# Side-chain choices in a minibinder against a nucleotidyltransferase domain protein

The target is a nucleotidyltransferase domain-containing protein from a Chloroflexota bacterium.

Target sequence: MTPTDLAPYRAFWRKLAKAELTPEMRAAAEKARAEAKRLAQILADEYSVERVYLFGSFAWGKVIRPDSDIDLAVEGLPPRQFLKAYGRLEIATQYAFDLVPLENASPRLREQILKLGMLVYDSSSKQGAG

Starting binder sequence: MVKDILVEIIKKAASSKGSGSTTALEFILEYVKEWDETGDEDFMEEVIEDIKELAESMGKGGRRWEIVPVIEQILKIMEEALEKVKEKKQ

Predicted structure:
């Protein structure tokens, strides 16, 4: 006869120790990623950008807040079009966001985006492999 | 001169605002630097129009209303600088 095991408590504590995304955080991330794809499509349709990446909290964050920014990196946005594109996104979304031309990102940030970011639009692929 | 004043305004605003507004201000700074280097008046007129449209968009969006006065101050300085350059050329 084995003693009653504390397995329920160990499973509970193990779940807490892993600190995984809650269902609410996961839903928020999915909504933000969908919004990022929508904004990327606006950039593609109106400014003919080459690629858009989602980076930051909604791409690689372990803690996601409801007020987290959507961070977008873009390739192929002509520099003189930046302010127009930025203003266009400002009225297109209720999310706080940033738009960063990958060509202007620091080498360190560029490396992070290319390694850890989510490709959300790619003009060379209709599939948007993400 | 005018570029130096704009740089200080932009740096102060960027340090006191969230990350999202910083990129737009940095691009305005780069445009001002390009104008200072080239003297291209047509480019500056285009940039001034873009800044006006940006301020309008930020007002409609609502989330960045506190930065709009900074953008409008920058715009006024740029318009005055452009007018002075045109007066010198006659």
């Amino acid at each position: 006869m084995t003693p009653t095991d504390l397995a329920p408590y160990r499973a509970f504590w193990r779940k807490l120790a892993k600190a995984e995304l809650t269902p609410e955080m996961r839903a928020a991330a999915e909504k933000a990623r969908a919004e990022a794809k929508r904004l990327a499509q606006i950039l593609a349709d109106e400014y003919s950008v080459e690629r858009v990446y989602l980076f930051g909290s909604f791409a690689w964050g372990k803690v996601i807040r409801p007020d987290s920014d959507i961070d977008l990196a873009v390739e192929g946005l002509p520099p003189r079009q930046f302010l127009k594109a930025y203003g266009r996104l400002e009225i297109a979304t209720q999310y706080a966001f940033d738009l960063v031309p990958l060509e202007n990102a620091s080498p360190r940030l560029r490396e992070q985006i290319l390694k850890l970011g989510m490709l959300v639009y790619d003009s060379s692929s209709k599939q948007g492999a993400g | 001169m005018v570029k130096d004043i704009l740089v200080e305004i932009i740096k102060k605003a960027a340090s006191s605002k969230g990350s999202g507004s910083t990129t737009a201000l940095e691009f305005i700074l780069e445009y001002v630097k390009e104008w200072d280097e080239t003297g291209d008046e047509d480019f500056m007129e285009e940039v001034i129009e873009d800044i006006k449209e940006l301020a309008e968009s930020m007002g409609k969006g609502g989330r960045r209303w506190e930065i709009v006065p900074v953008i409008e101050q920058i715009l006024k300085i740029m318009e005055e600088a452009l007018e002075k350059v045109k007066e010198k050329k006659q």

Every structure and outcome here is a computed prediction of the interface, and none comes from a laboratory measurement.

## 1. Position 57

S to R at position 57, in the binder's third helix, is likely a wash. The serine rests against target G87, and the arginine keeps that contact while reaching target I91. The longer side chain fits, but its extra reach brings no evident benefit. The starting design remains the incumbent, the best design so far.

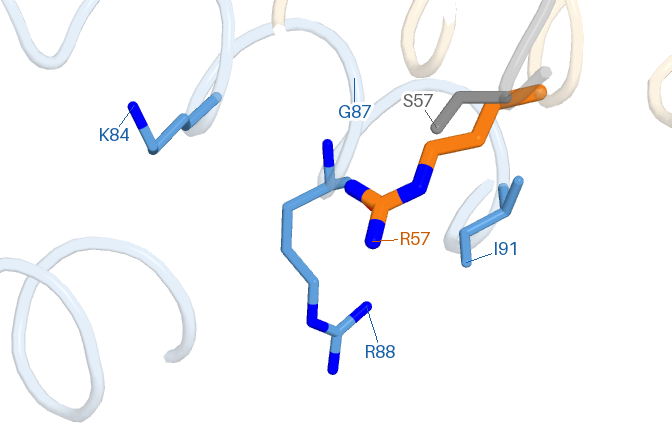
S to R at position 57 near target G87 and I91, with the old side chain gray, the new one orange and target residues blue. Each close-up shows one of several predicted models, with close polar atoms joined by dashes; the discussion ignores those that don't recur across predictions.

## 2. Positions 43 and 57

The mutant combining F to Q at position 43 with S to V at position 57 shows poorer predicted binding. In the incumbent's third helix, F43 lies against target R80 and S57 against target G87. The mutant cannot be placed reliably on the target. Losing an aromatic face beside arginine could hurt, as could putting a branched residue in a helix, but the two effects cannot be separated. Neither edit is kept.

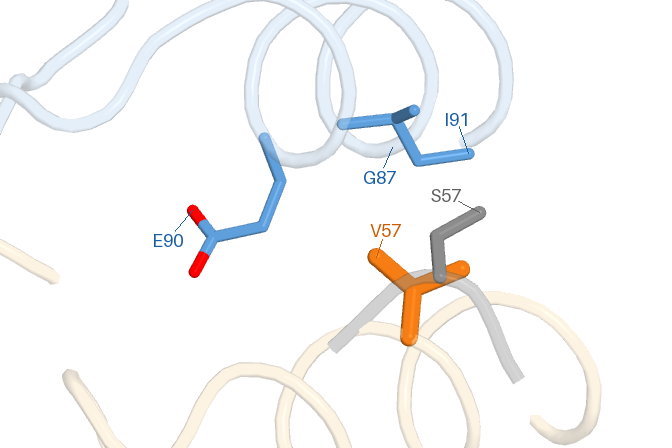
S to V at position 57, with target G87, E90 and I91.

## 3. Positions 23 and 30

When introduced together into the binder's second helix, T to M at position 23 and E to Q at position 30 are predicted to improve binding. T23 touches target F82 and hydrogen-bonds to target D98. Methionine gives up the bond but extends from F82 to target V100 and P101, a nonpolar patch suited to a long, flexible side chain. Binder E30 has no stable contact, and Q30 only grazes target P79 and N104. The credit belongs to the pair, and both edits enter the incumbent.

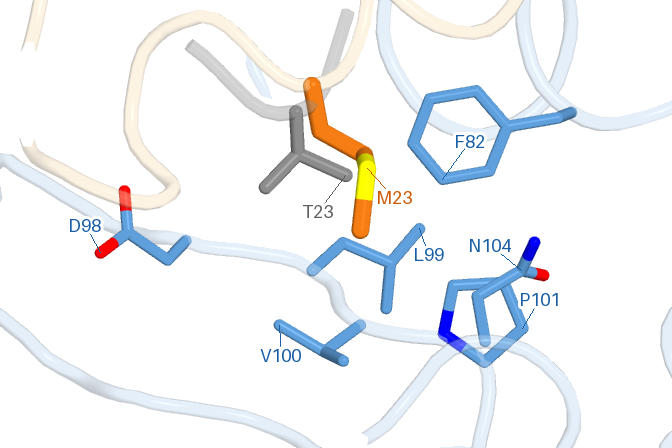
T to M at position 23, with target F82, D98, V100 and P101.

## 4. Position 23

M to V at position 23 is likely a setback. Valine still touches target F82 but falls short of V100 and P101. New contacts from binder M58 and R64 to target Y86 do not compensate. Being nonpolar is apparently not enough here without length, and M23 stays.

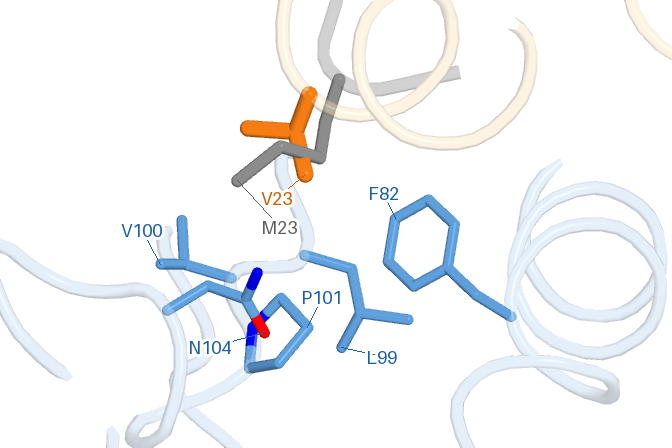
M to V at position 23, with target F82, V100 and P101.

## 5. Positions 24 and 50

The mutant with A to S at position 24 and D to N at position 50 shows poorer modelled binding. Binder residue 24 only brushes target F82 and L83 in either form. D50, in the third helix, lies against target L83 and K84 and forms a salt bridge with the lysine. Neutral asparagine retains only the packing on K84, and binder M23 also slips off target V100. The lost charge is a plausible cause, though the serine may contribute. Both edits are dropped.

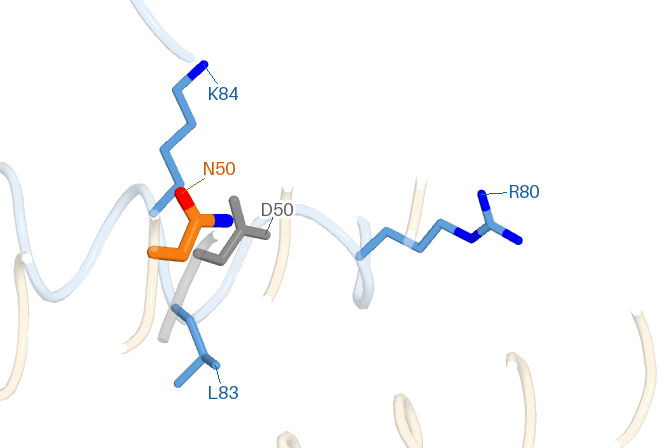
D to N at position 50, with target R80, L83 and K84.

## 6. Position 28

When introduced into the second helix, I to L at position 28 has no clear effect on predicted binding. Isoleucine touches target L83, whereas leucine makes no consistent contact. Meanwhile binder Y31 gains a hydrogen bond to the L83 backbone and binder L54 meets target E90, perhaps offsetting the loss. The incumbent keeps I28.

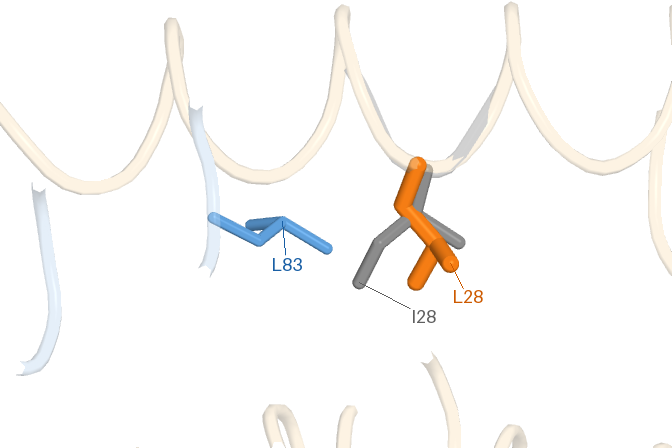
I to L at position 28, with target L83.

## 7. Position 34

E to A at position 34 is likely a major setback. This second-helix glutamate forms a salt bridge with target R80. Alanine has neither the charge nor the reach, and the mutant has no dependable docked arrangement. The ion pair may help hold the helix in register, and E34 stays.

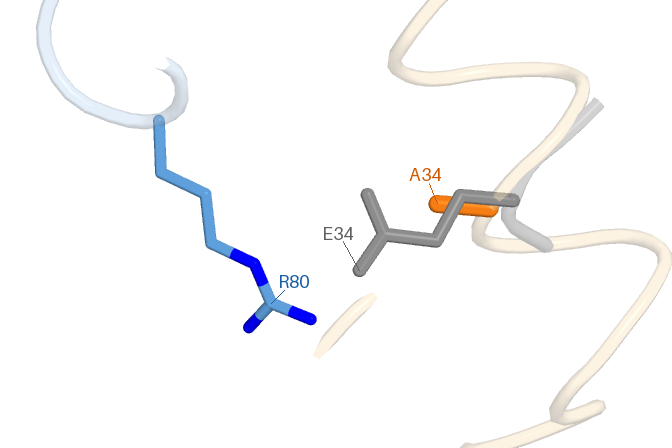
E to A at position 34, laid onto the incumbent's pose, with target R80.

## 8. Position 58

The mutant with M to L at position 58 shows better predicted binding. In the third helix, methionine only skims target Y86 and E90, while leucine settles against E90. Binder S57 regains target G87, and binder S19 and the G20 backbone hydrogen-bond to target D98, although binder M23 loses target V100. The less flexible leucine may seat this end of the helix more firmly. L58 joins the incumbent.

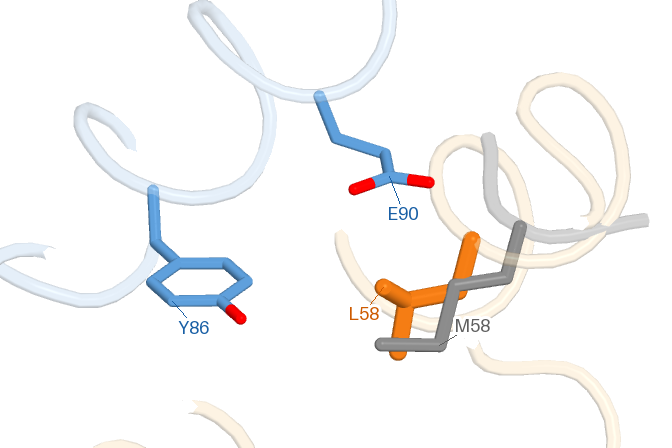
M to L at position 58, with target Y86 and E90.

## 9. Position 51

When introduced into the third helix, I to A at position 51 is expected to impair binding. Both residues make only glancing contact with target L83, so direct contacts explain little. Binder L54 gains target Y86, while binder S19 and G20 lose their bonds to target D98. Isoleucine may support the binder's own core, and it is retained.

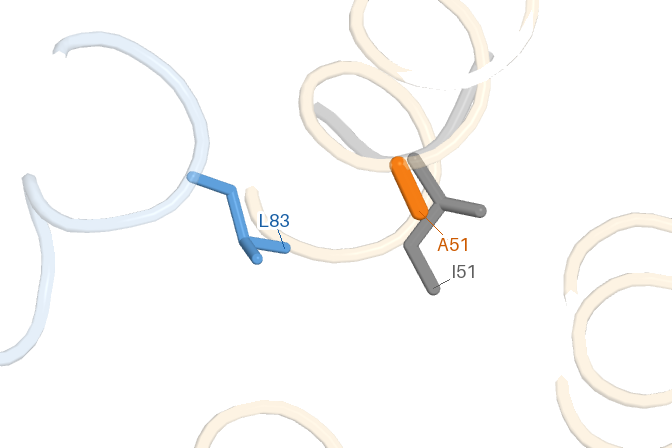
I to A at position 51, with target L83.

## 10. Position 64

R to L at position 64 is likely a large setback. From the loop after the third helix, R64 hydrogen-bonds to the backbone of target F97 and forms a salt bridge with target D98. A leucine side chain can do neither, and the mutant's placement becomes uncertain. This target strand seems to need a polar partner, and R64 stays.

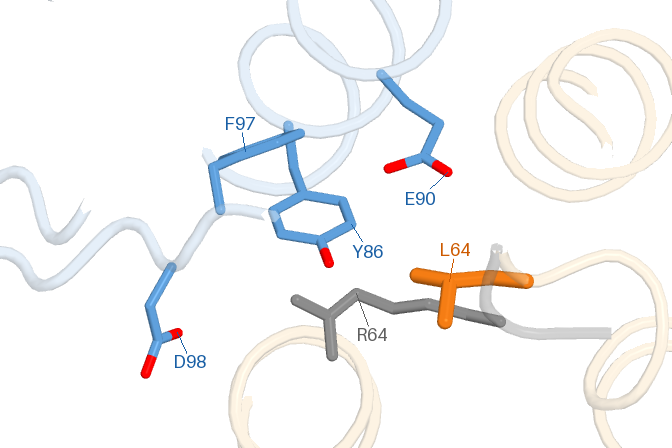
R to L at position 64, with target Y86, E90, F97 and D98.

## 11. Positions 27 and 58

The mutant pairing F to Y at position 27 with L to I at position 58 shows weaker computed binding. Binder F27, in the second helix, nestles among target P79, F82, P101 and N104. Tyrosine keeps the nonpolar contacts and hydrogen-bonds to N104. Binder I58 has a looser hold on target E90 than leucine does, and the bonds from binder S19 and G20 to target D98 disappear. Either edit could be responsible, so a new hydrogen bond is no guarantee of progress. Neither is carried forward.

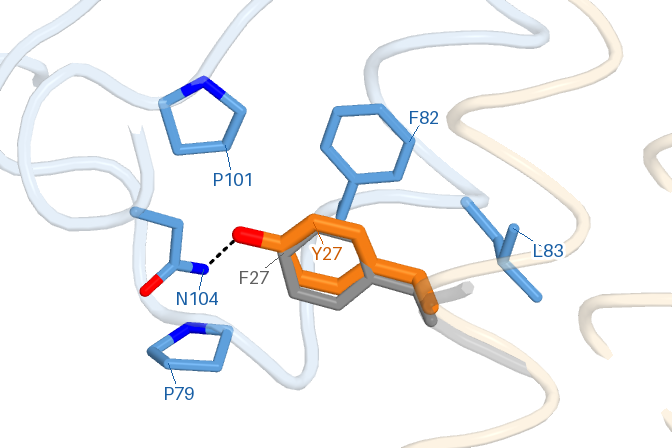
F to Y at position 27, with target P79, F82, P101 and N104.

## 12. Position 50

When introduced into this binder, D to L at position 50 sharply impairs predicted binding. Leucine touches target K84 but loses the salt bridge and the contact with target L83. Binder S19 also releases target D98, and gains at target Y86 and Q94 do not make up the difference. Asparagine and leucine both lack the negative charge, which suggests that K84 favors an acidic partner. D50 stays.

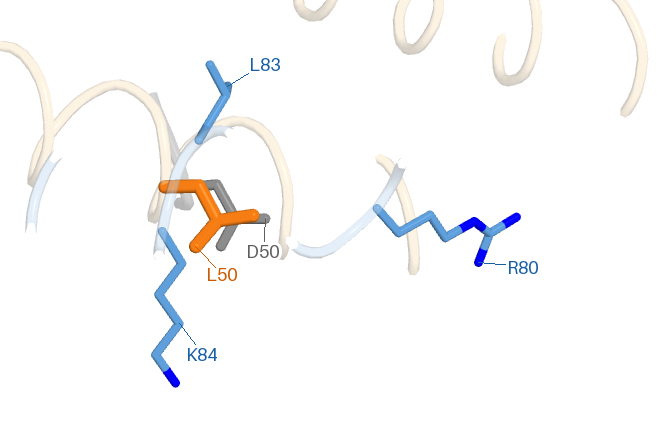
D to L at position 50, with target R80, L83 and K84.

## 13. Positions 57 and 64

S to A at position 57 together with R to E at position 64 is likely a setback. Binder A57 keeps target G87 and adds I91. Binder E64 loses arginine's bonds to target F97 and D98, and would bring a like charge toward D98. Binder D40 gains a salt bridge with target R80, while binder M23 loses target P101. Mutant 10 makes the missing arginine the likelier cause, though alanine's share is unknown. The incumbent is unchanged.

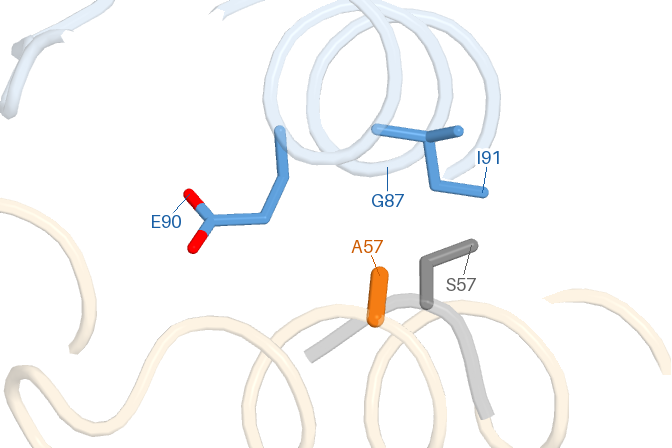
S to A at position 57, with target G87, E90 and I91.

## 14. Position 28

The mutant with I to Y at position 28 shows much poorer predicted binding. Binder I28 sits against target L83, but with tyrosine no reliable complex emerges. Since leucine is tolerated without that contact, the trouble is probably the bulk or polarity of the new ring. I28 remains.

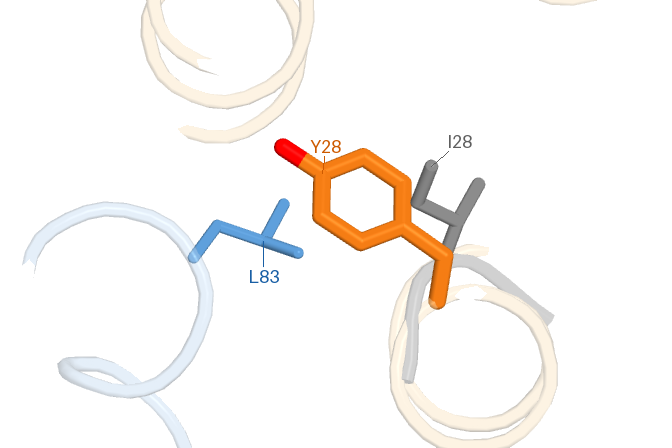
I to Y at position 28, laid onto the incumbent's pose, with target L83.

## 15. Positions 23 and 63

When introduced together, M to V at position 23 and R to H at position 63 impair modelled binding. Binder V23 keeps target F82 but loses P101. In the binder's loop, R63 hydrogen-bonds to the backbone of target E90, T93 and Y95, forms a salt bridge with E90, and lies against Q94 and A96. Histidine stays engaged, bonding to E90 and the Q94 backbone and touching Y95 and A96, but lacks the salt bridge. Valine alone is unfavorable in mutant 4, so histidine's own effect is unresolved. Both edits are discarded.

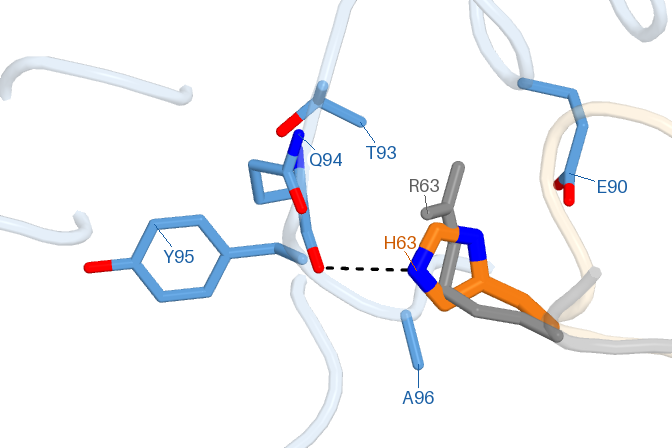
R to H at position 63, with target E90, T93, Q94, Y95 and A96.

## 16. Position 34

E to Q at position 34 is likely a setback. Glutamine matches glutamate's length but forms no lasting contact with target R80, and binder S19 loses its bond to target D98. The penalty is smaller than with alanine, yet both results point to the value of the charge. E34 stays.

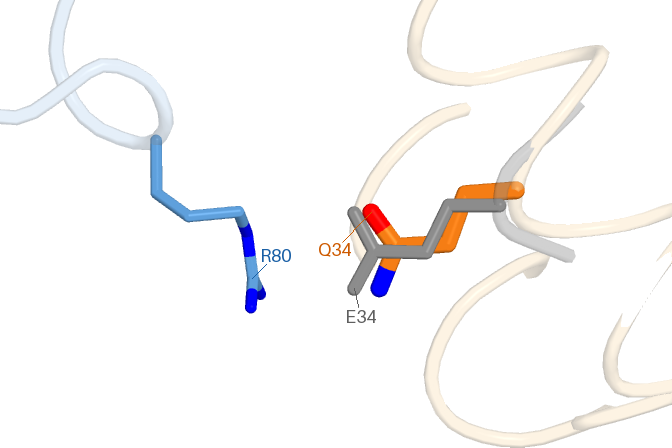
E to Q at position 34, with target R80.

## 17. Position 63

The mutant with R to Y at position 63 shows far weaker predicted binding. Arginine's backbone hydrogen bonds and its salt bridge with target E90 give way to faint contact with target E90 and A96. Binder S19 again loses target D98. Backbone carbonyls at the end of a helix suit a flexible, positive donor, a role that tyrosine seems unable to fill. R63 is retained.

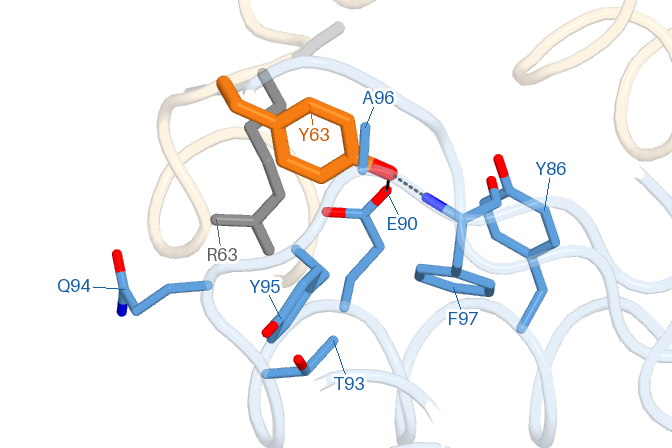
R to Y at position 63, with target E90, T93, Q94, Y95 and A96.

## 18. Position 24

When introduced near the start of the second helix, A to P at position 24 is predicted to improve binding. Alanine only brushes target F82 and L83, whereas proline presses against target F82 and Y86. Binder S21 takes over hydrogen bonding to target D98 from S19 and G20, and binder M23 loses target P101. Proline is often tolerated in a helix's first turn, and here it may stiffen the backbone while offering its ring to the aromatic residues. P24 enters the incumbent.

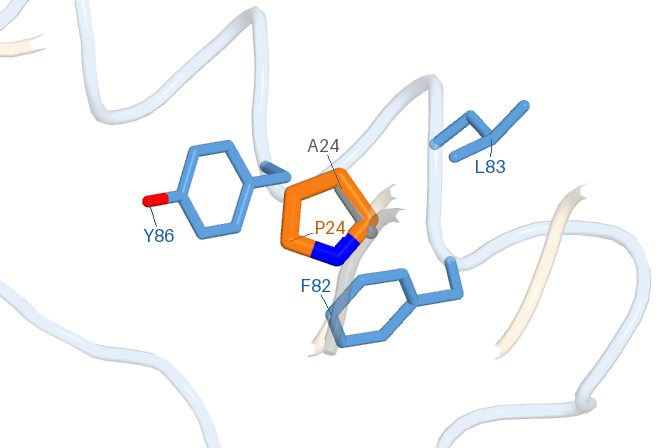
A to P at position 24, with target F82, L83 and Y86.

## 19. Position 31

Y to L at position 31 is likely a severe setback. This second-helix tyrosine covers target P79, R80 and L83 and hydrogen-bonds to the P79 backbone. Leucine keeps only a light touch on L83. The contact of binder P24 with target F82 and the salt bridge from binder E46 to target K84 also vanish, though binder R64 gains a bond to target Y86. The ring and hydroxyl may both matter, and Y31 stays.

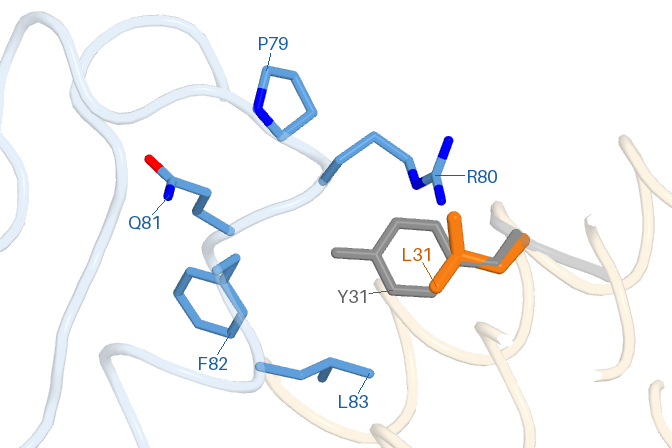
Y to L at position 31, with target P79, R80, F82 and L83.

## The resulting design

The best design overall is mutant 18, which carries T to M at position 23, A to P at position 24, E to Q at position 30 and M to L at position 58. Its predicted binding is far better than that of the starting design, and its interface is modelled with confidence.

Final binder sequence: MVKDILVEIIKKAASSKGSGSTMPLEFILQYVKEWDETGDEDFMEEVIEDIKELAESLGKGGRRWEIVPVIEQILKIMEEALEKVKEKKQ

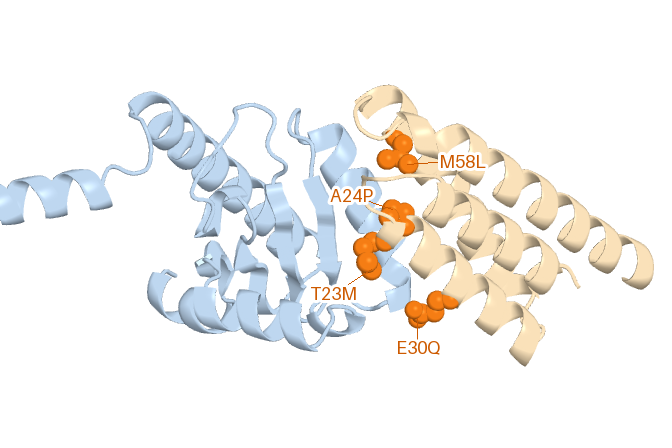
The final complex, with the target pale blue, the binder pale orange and the side chains that differ from the start as orange spheres.

## What this target wants from a binder

The predictions favor close nonpolar packing around target P79, F82, L83 and Y86 and the neighboring V100 and P101. On the binder, that means a long methionine at 23, proline at 24, phenylalanine at 27, a medium aliphatic residue at 28, and tyrosine at 31 with its bond to the target backbone.

Around that patch, they favor complementary polar groups. Binder E34 and D50 pair with target R80 and K84, with binder F43 and E46 alongside. Binder R63 and R64 meet the target stretch from Y95 to F97, and binder S21 bonds to target D98. Leucine at 58 suits target E90, isoleucine at 51 is preferred to alanine, and position 57 accepts serine or arginine.

The edits to avoid, by these predictions, are neutralizing binder position 34 or 50, putting leucine at 64 or tyrosine at 63, shortening 23 to valine, enlarging 28 to tyrosine, and replacing the ring at 31 with leucine.